The target was an Hpt domain-containing protein from Mesorhizobium: MVQNSIFQPVFAPSGEASGGKNMASAPIDITHLAQQTMNDAELQREVLLIFIDQLAAARREIPAAEGEDRTRLAHKLKGAARAVGAFALSDCAERLMLQPDDAQALKQLDGLADEASRFAQLLAG

The starting binder was a nanobody (VHH): DVQLVESGGGLVQPGGSLRLSCAASESLSSNDLLAWYRQGPGEQRELVAVITDEDKKKYADSVKGRFTISRDNAKNMVYLLMSNLRPEDTAVYYCNRIFWDPWGQGTQVTVSS

The two are predicted to dock like this:
């Protein structure tokens, strides 16, 4: 109950017209996540806990890496983020994968990873 | 780092059984969630079964009671025992850690008369 009170979904202005597809302001697409975890609440929680650890590692390791190492780390984050439905984060990771020296994308990635981590923690309870 | 290679697929009649194997190239982390996925013709890859380090097992509704996931950490193996197979189970089956790439080539299961 408190988890639902803390989490307040941000509805897209035109979401109703298309049947509620794509909650653009949410850090994680909850419908996608539920589908990827077979609508199993226990599995979803375990997956979210793993994702939170991966975000913490990425936030430390990606800024500390460069070149091909950063590309590899960004590719890993892109895949994990896409799998859970953190699509904005996944897109930003792809930019770093393609251009590992993009300082603006690196800064944006940290902010997006922080938002996704906080959201995932609230969902996992 | 860790590569997972699937095997054991084949052609089987409806009602039959198959055991799929997944060999890991090195020891799997104790915290890994190991899974079998499948992708039917023209379909998206879907999660079929998951096993945790504590041997908790979860299944998609479409396979509950018919499929069993297991693992043997000493051999670095993950298994999927499929029973009472139906034509709808026809797919390429993949073994992977939850949310990780790269994917293996998979193993084809075809259920047909």
């Amino acid at each position: 109950m408190v988890q639902n009170s803390i989490f307040q979904p941000v509805f897209a202005p035109s979401g109703e017209a298309s049947g509620g597809k794509n909650m653009a302001s949410a850090p994680i697409d909850i419908t996608h996540l539920a589908q990827q975890t077979m609508n199993d609440a226990e599995l979803q929680r375990e997956v979210l806990l793993i994702f939170i650890d991966q975000l913490a590692a990425a936030r430390r390791e990606i800024p500390a890496a460069e070149g091909e190492d950063r590309t590899r780390l960004a590719h890993k984050l892109k895949g994990a983020a896409r799998a859970v439905g953190a699509f904005a984060l996944s897109d930003c990771a792809e930019r770093l994968m393609l251009q590992p020296d993009d300082a603006q994308a690196l800064k944006q990635l940290d902010g997006l990873a922080d938002e996704a981590s906080r959201f995932a923690q609230l969902l996992a309870g | 780092d860790v590569q997972l290679v699937e095997s054991g697929g084949g052609l089987v009649q409806p009602g039959g059984s198959l055991r799929l194997s997944c060999a890991a190239s090195e020891s799997l982390s104790s915290n890994d969630l190991l899974a079998w996925y499948r992708q039917g013709p023209g379909e998206q890859r879907e999660l079929v079964a998951v096993i945790t380090d504590e041997d908790k097992k979860k299944y998609a509704d479409s396979v509950k009671g018919r499929f069993t996931i297991s693992r043997d950490n000493a051999k670095n193996m993950v298994y999927l025992l499929m029973s009472n197979l139906r034509p709808e189970d026809t797919a390429v089956y993949y073994c992977n850690r939850i949310f990780w790439d790269p994917w293996g080539q998979g193993t084809q299961v075809t259920v047909s008369s």

The site was mostly helical, with target M38 and D40 in a loop. Binder L33 in CDR1 lay against target E46 and I50, and framework L47 against target M38. In CDR2, V50 met target L43, while K56 and K58 formed salt bridges within the target's acidic D40/E42 pair. In CDR3, F99 covered target V47, A83 and V84, and W100 met target Q54.

Nothing was measured experimentally; all structures and binding effects were computed. Numbering is sequential along each chain, not by an antibody scheme. Each step edited the reference, the best design so far, and was compared with it.

Step 1 changed L to M at position 34, which had no stable target contact, and W to I at position 100, which touched target Q54. Predicted binding was essentially unchanged, and neither edit was kept. Neither new residue held a contact, suggesting that the tryptophan contributed little in this design.

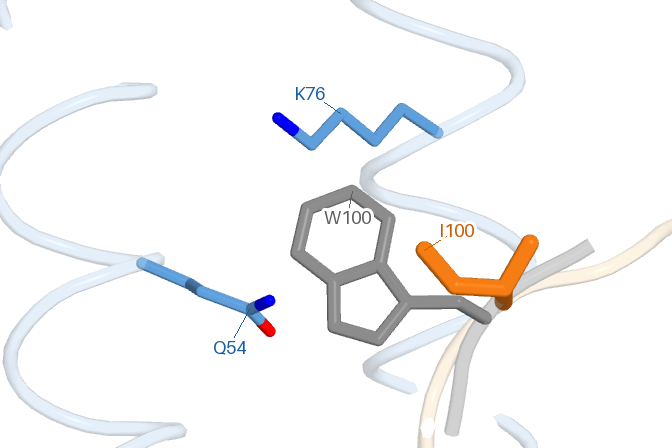
W to I at position 100 near target Q54 and K76, with the old side chain gray, the new one orange and target residues blue. Dashes in these pictures mark polar contacts in a single prediction; only those that persist from model to model count as bonds in the text.

Step 2 changed L to S at position 33, beside target E46 and I50, and K to L at position 56, the partner of target E42. Predicted affinity fell, and no reliable binding mode emerged. Losing either the nonpolar contact or the salt bridge could have been responsible.

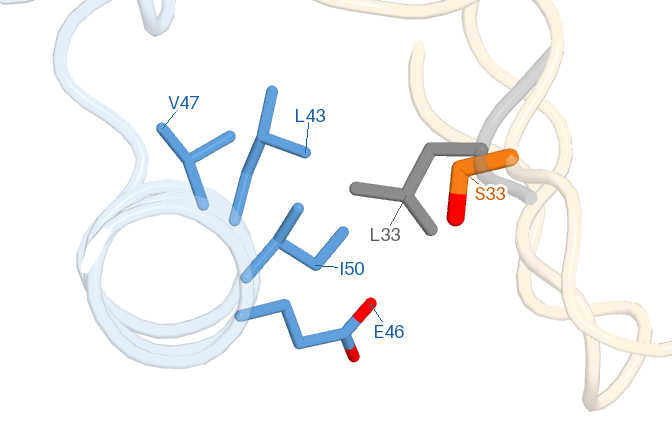
L to S at position 33, overlaid on the reference pose, with target L43, E46, V47 and I50.

Step 3 combined N to W at position 31, which grazed target I50, with L to R at position 33, which rested on I50 and E46. The variant underperformed in silico and could not be placed with confidence. Although arginine can pair with glutamate, two larger side chains may have been hard to accommodate beside target I50.

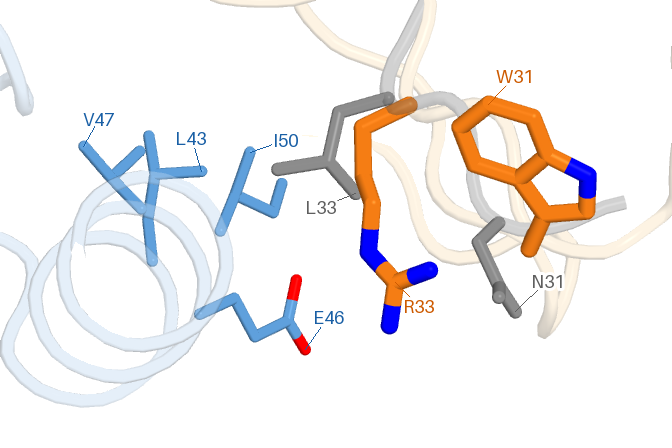
L to R at position 33 and N to W at position 31, with target E46, V47 and I50.

Step 4 made two CDR2 edits: V to L at position 50, against target L43, and T to P at position 52, just within reach of target E46. Predicted binding was sharply reduced, and the pose was uncertain. Leucine may have crowded the contact, or proline, which restricts the backbone, may have distorted the loop.

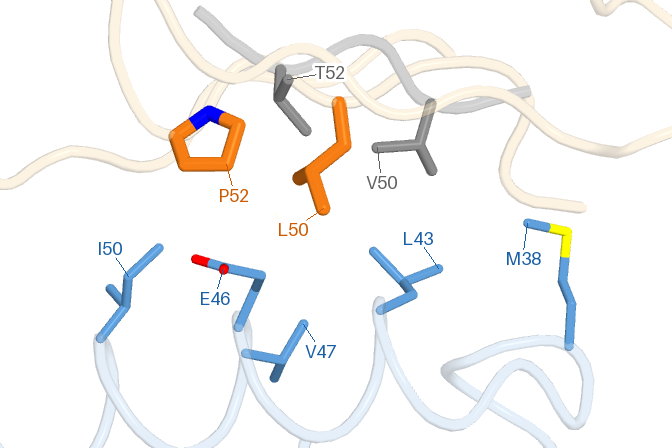
V to L at position 50 and T to P at position 52, with target M38, L43 and E46.

Step 5 paired L to G at position 33, over target E46 and I50, with I to Q at position 98, which brushed target V47. Predicted affinity dropped steeply, with no dependable pose. Both edits removed hydrophobic side chains facing the same helix, probably leaving it poorly covered.

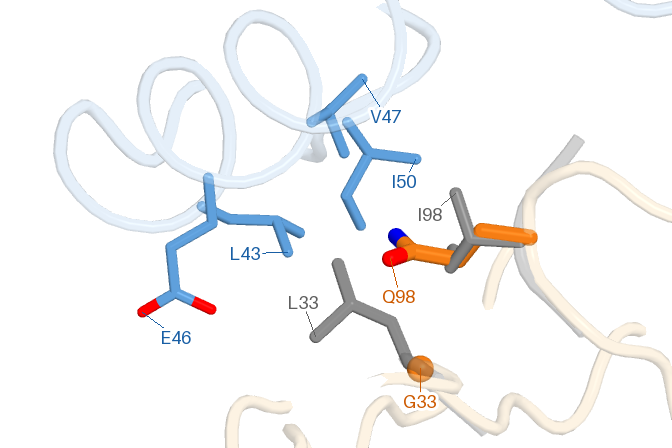
L to G at position 33 and I to Q at position 98, overlaid on the reference pose, with target E46, V47 and I50.

Step 6 introduced L to N at position 33, next to target E46 and I50, and F to Y at position 99, over target V47, A83 and V84. This variant underperformed by a wide margin in silico, and its placement was unresolved. Each edit brought a polar group to a largely nonpolar surface, where burial would likely be costly.

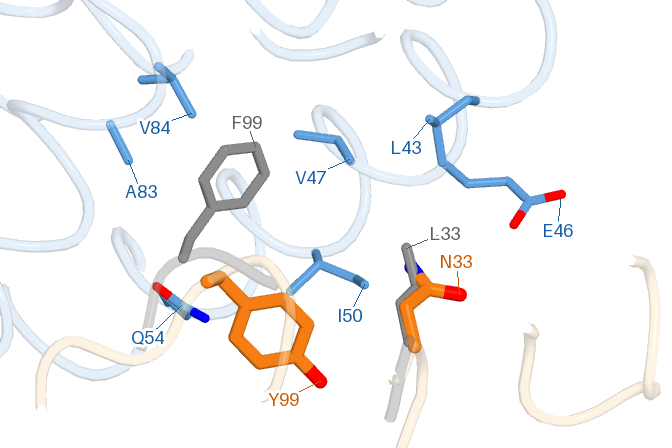
F to Y at position 99 and L to N at position 33, overlaid on the reference pose, with target V47, I50, A83 and V84.

Step 7 changed Y to N at position 59, which skimmed target M38, and D to N at position 101, which skimmed target H75 and G79. Predicted binding stayed about level, so the starting design remained the reference. N59 still only brushed M38, whereas N101 settled against H75 and G79 and hydrogen-bonded to the H75 backbone. These added contacts brought the pair of edits no evident net benefit.

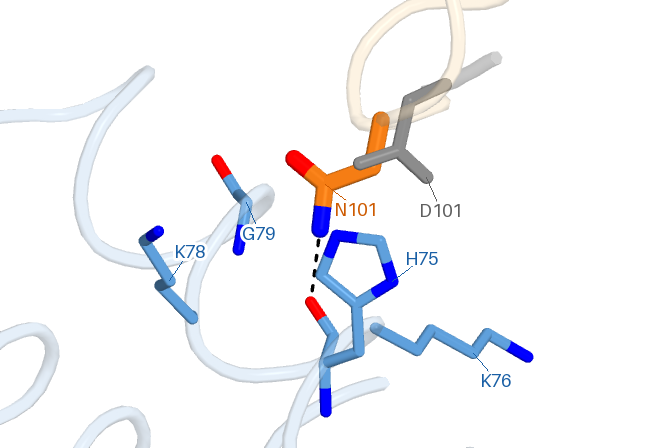
D to N at position 101, with target H75, K76 and G79.

Step 8 combined T to M at position 52, in marginal contact with target E46, and F to L at position 99, on target V47, A83 and V84. Predicted binding was greatly improved, and the variant became the reference. M52 lay across target E42, L43 and E46. L99 reached target V47, I50, F51, Q54, A80 and V84, and its backbone hydrogen-bonded to Q54. Methionine probably filled space that threonine left open, and leucine may have entered the hydrophobic pocket between helices more easily than a rigid ring. Their separate contributions were not established.

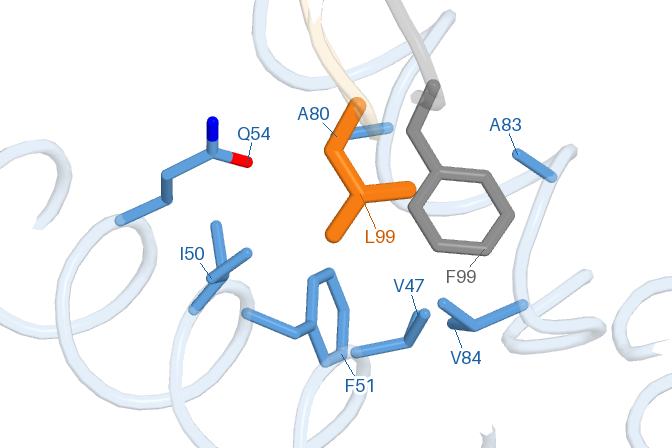
F to L at position 99, with target V47, I50, F51, Q54, A80 and V84.

Step 9 changed V to W at position 50, against target L43, and L to V at position 99, in that pocket. Predicted affinity fell markedly, and the pose shifted. W50 touched target M38 and L43, but V99 only grazed target G79 and A83. Binder K56 gained a salt bridge to target E46, while M52 lost target E42 and L43, and K58 no longer packed against E42. The bulky tryptophan may have displaced the binder, with valine too short to anchor it.

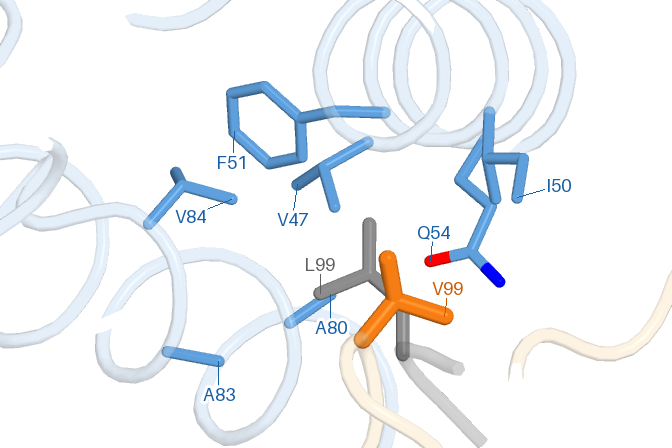
L to V at position 99, with target V47, I50, F51, A80 and A83.

Step 10 tested L to W at position 99, in the pocket, with D to G at position 101, which was hydrogen-bonded to target H75 in the reference. Predicted binding was reduced. W99 met target I50, F51, A80, A83 and V84 but not V47 or Q54, and G101 held no contact. The pose moved, and binder M52 and K56 no longer packed against target E42, possibly because the pocket could not accept tryptophan in the previous orientation.

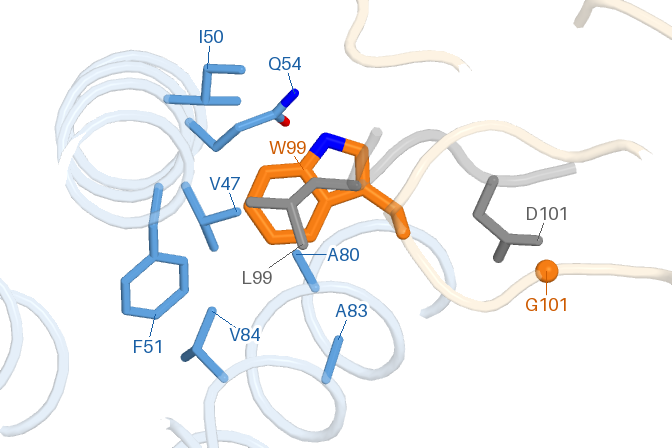
L to W at position 99 and D to G at position 101, with target V47, I50, F51, A83 and V84.

Step 11 changed E to A at position 54, which had no stable target contact, and I to M at position 98, by then resting on target V47. The variant outperformed the reference in silico and replaced it. A54 stayed clear of the target, M98 retained V47, and binder L33 now reached V47 too. Flexible methionine may have allowed closer packing, and removing a negative charge may have suited this acidic site.

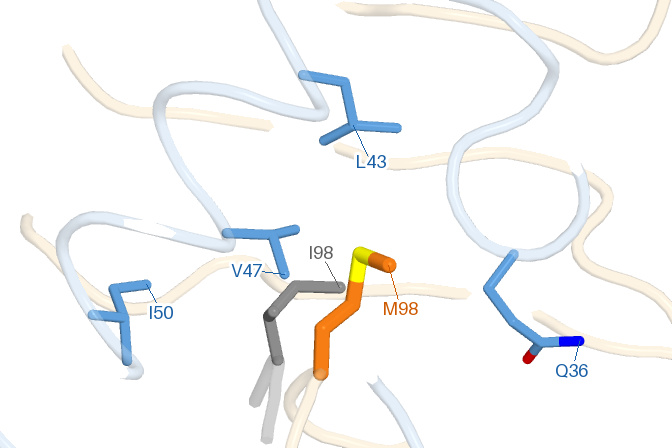
I to M at position 98, with target Q36, L43, V47 and I50.

Step 12 paired Y to D at position 59, at the edge of target M38, with L to I at position 99, on target V47, I50, F51, Q54 and V84. Predicted affinity declined. D59 still grazed M38, and I99 kept those pocket contacts and added target A83. Binder M98 gained target L43, while K58 stopped packing against target E42. The contacts did not clearly explain the decline, though isoleucine's branching or the added negative charge may have mattered.

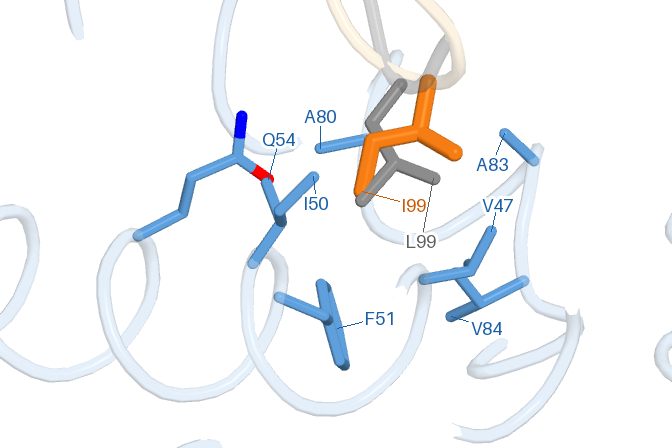
L to I at position 99, with target V47, I50, F51, Q54, A83 and V84.

Step 13 introduced L to V at position 33, which spanned target E46, V47 and I50, and V to I at position 50, on target L43. Predicted binding was strongly reduced. In a shifted pose, V33 kept only target I50, and the new isoleucine touched target M38 as well as L43. Shortening one side chain and lengthening the other probably upset the fit along the helix.

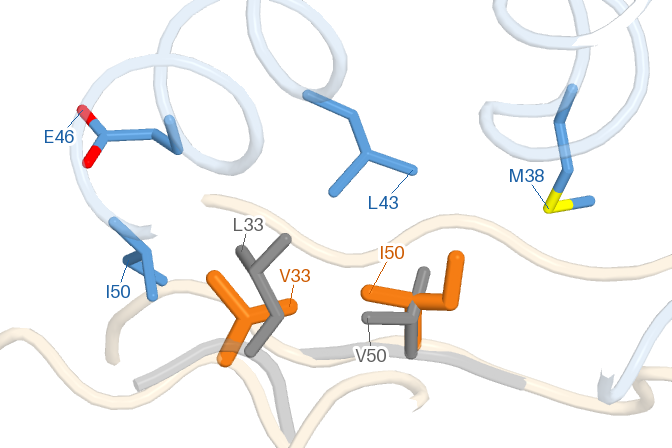
L to V at position 33 and V to I at position 50, with the old binder overlaid on the new pose, near target M38, L43, E46 and I50.

Step 14 changed L to F at position 33, across target E46, V47 and I50, and M back to I at position 98, on target V47. The variant underperformed in silico. I98 kept V47, but F33 touched only E46 and I50, and binder M52 lost target E42. The ring may have followed the helix less closely than leucine, or the reversion may have undone part of the gain from step 11.

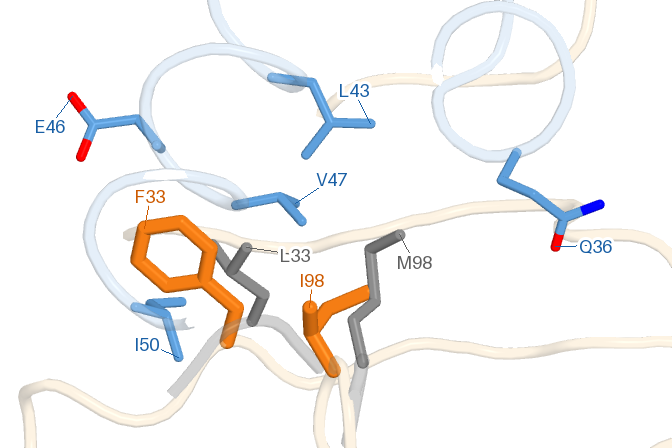
L to F at position 33 and M to I at position 98, with target E46, V47 and I50.

Step 15 combined L to A at position 33, on target E46, V47 and I50, with K to R at position 58, salt-bridged to target D40 and E42. A large fall in predicted affinity followed. R58 preserved these salt bridges, whereas A33 scarcely reached target I50 and binder M52 lost target E42. The missing leucine bulk was the likelier cause, although it was not tested alone.

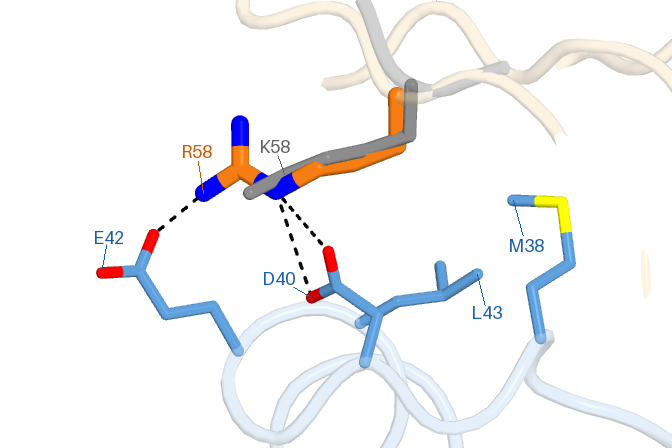
K to R at position 58, with target M38, D40, E42 and L43.

Step 16 changed Y to R at position 59, which brushed target M38, and L to V at position 99, in the pocket. Predicted binding was reduced. R59 remained peripheral, and V99 touched target I50, Q54 and A80 but lost V47, F51 and V84. As in step 9, valine appeared too short to fill the pocket.

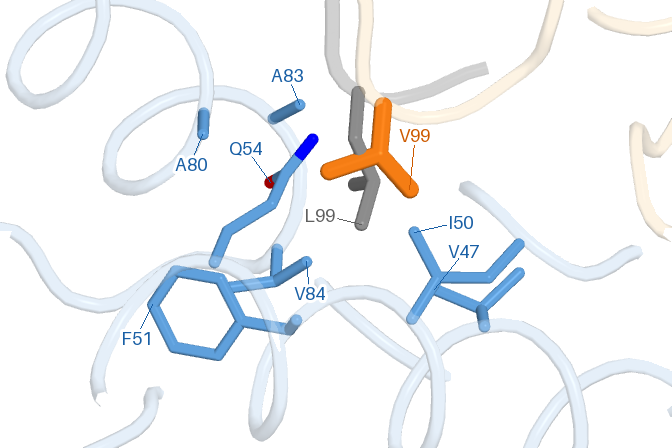
L to V at position 99, with target V47, I50, F51, Q54, A80 and V84.

Step 17 paired D to S at position 53, which had no stable target contact, with D to E at position 101, then against target G79. Predicted affinity rose, and both edits entered the reference. S53 hydrogen-bonded to target E46 through its backbone and side chain, while E101 only skimmed target H75 and G79. Replacing a negative charge near E46 with a hydrogen-bond donor was the more plausible source of the gain.

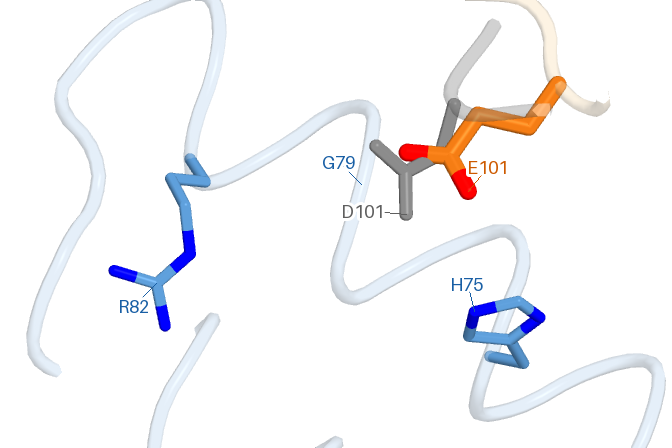
D to E at position 101, with target H75, G79 and R82.

Step 18 tested Y to T at position 59, bordering target M38, and L to W at position 99, which contacted target V47, I50, F51 and V84 and hydrogen-bonded to Q54 through its backbone. The variant underperformed substantially in silico. T59 still grazed M38, while W99 touched only target A80, A83 and V84. Binder L33 lost target E46, and M98 lost target V47, suggesting that the large ring pushed its neighbors off the helix.

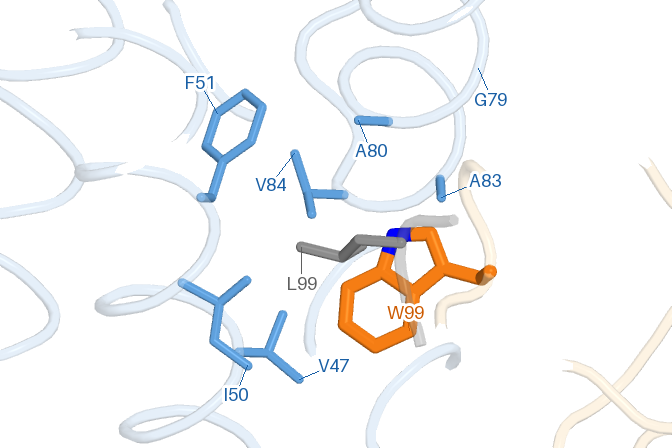
L to W at position 99, with target V47, I50, F51, A80, A83 and V84.

The best design came from step 17 and carried M52, S53, A54, M98, L99 and E101. It far outperformed the starting nanobody in silico, with a confidently predicted interface in which W100 lay against target K76.

Its sequence was: DVQLVESGGGLVQPGGSLRLSCAASESLSSNDLLAWYRQGPGEQRELVAVIMSADKKKYADSVKGRFTISRDNAKNMVYLLMSNLRPEDTAVYYCNRMLWEPWGQGTQVTVSS

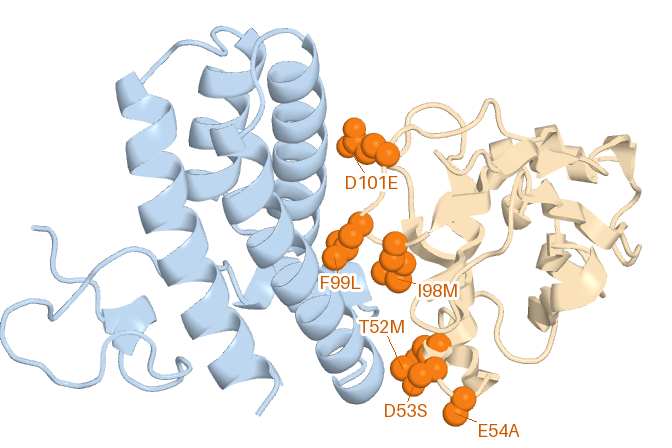
The final complex, with the target pale blue, the binder pale orange and side chains that differ from the start as orange spheres.

Overall, the predictions favored closely fitted aliphatic side chains on the target's hydrophobic surface: leucine at binder position 99 in the V47/I50/F51/V84 pocket, leucine at 33 across target E46, V47 and I50, valine at 50 on target L43, and methionines at 52 and 98 along the same helix. Against the target's acidic residues, they favored lysines at 56 and 58 for D40 and E42, and a small hydrogen-bond donor at 53 for E46. Because edits came in pairs, these preferences were inferred rather than isolated. The predictions argued against smaller, polar or aromatic replacements at 33, anything larger than valine at 50, aromatic, shorter or β-branched residues at 99, and possibly acidic residues at 53 and 54.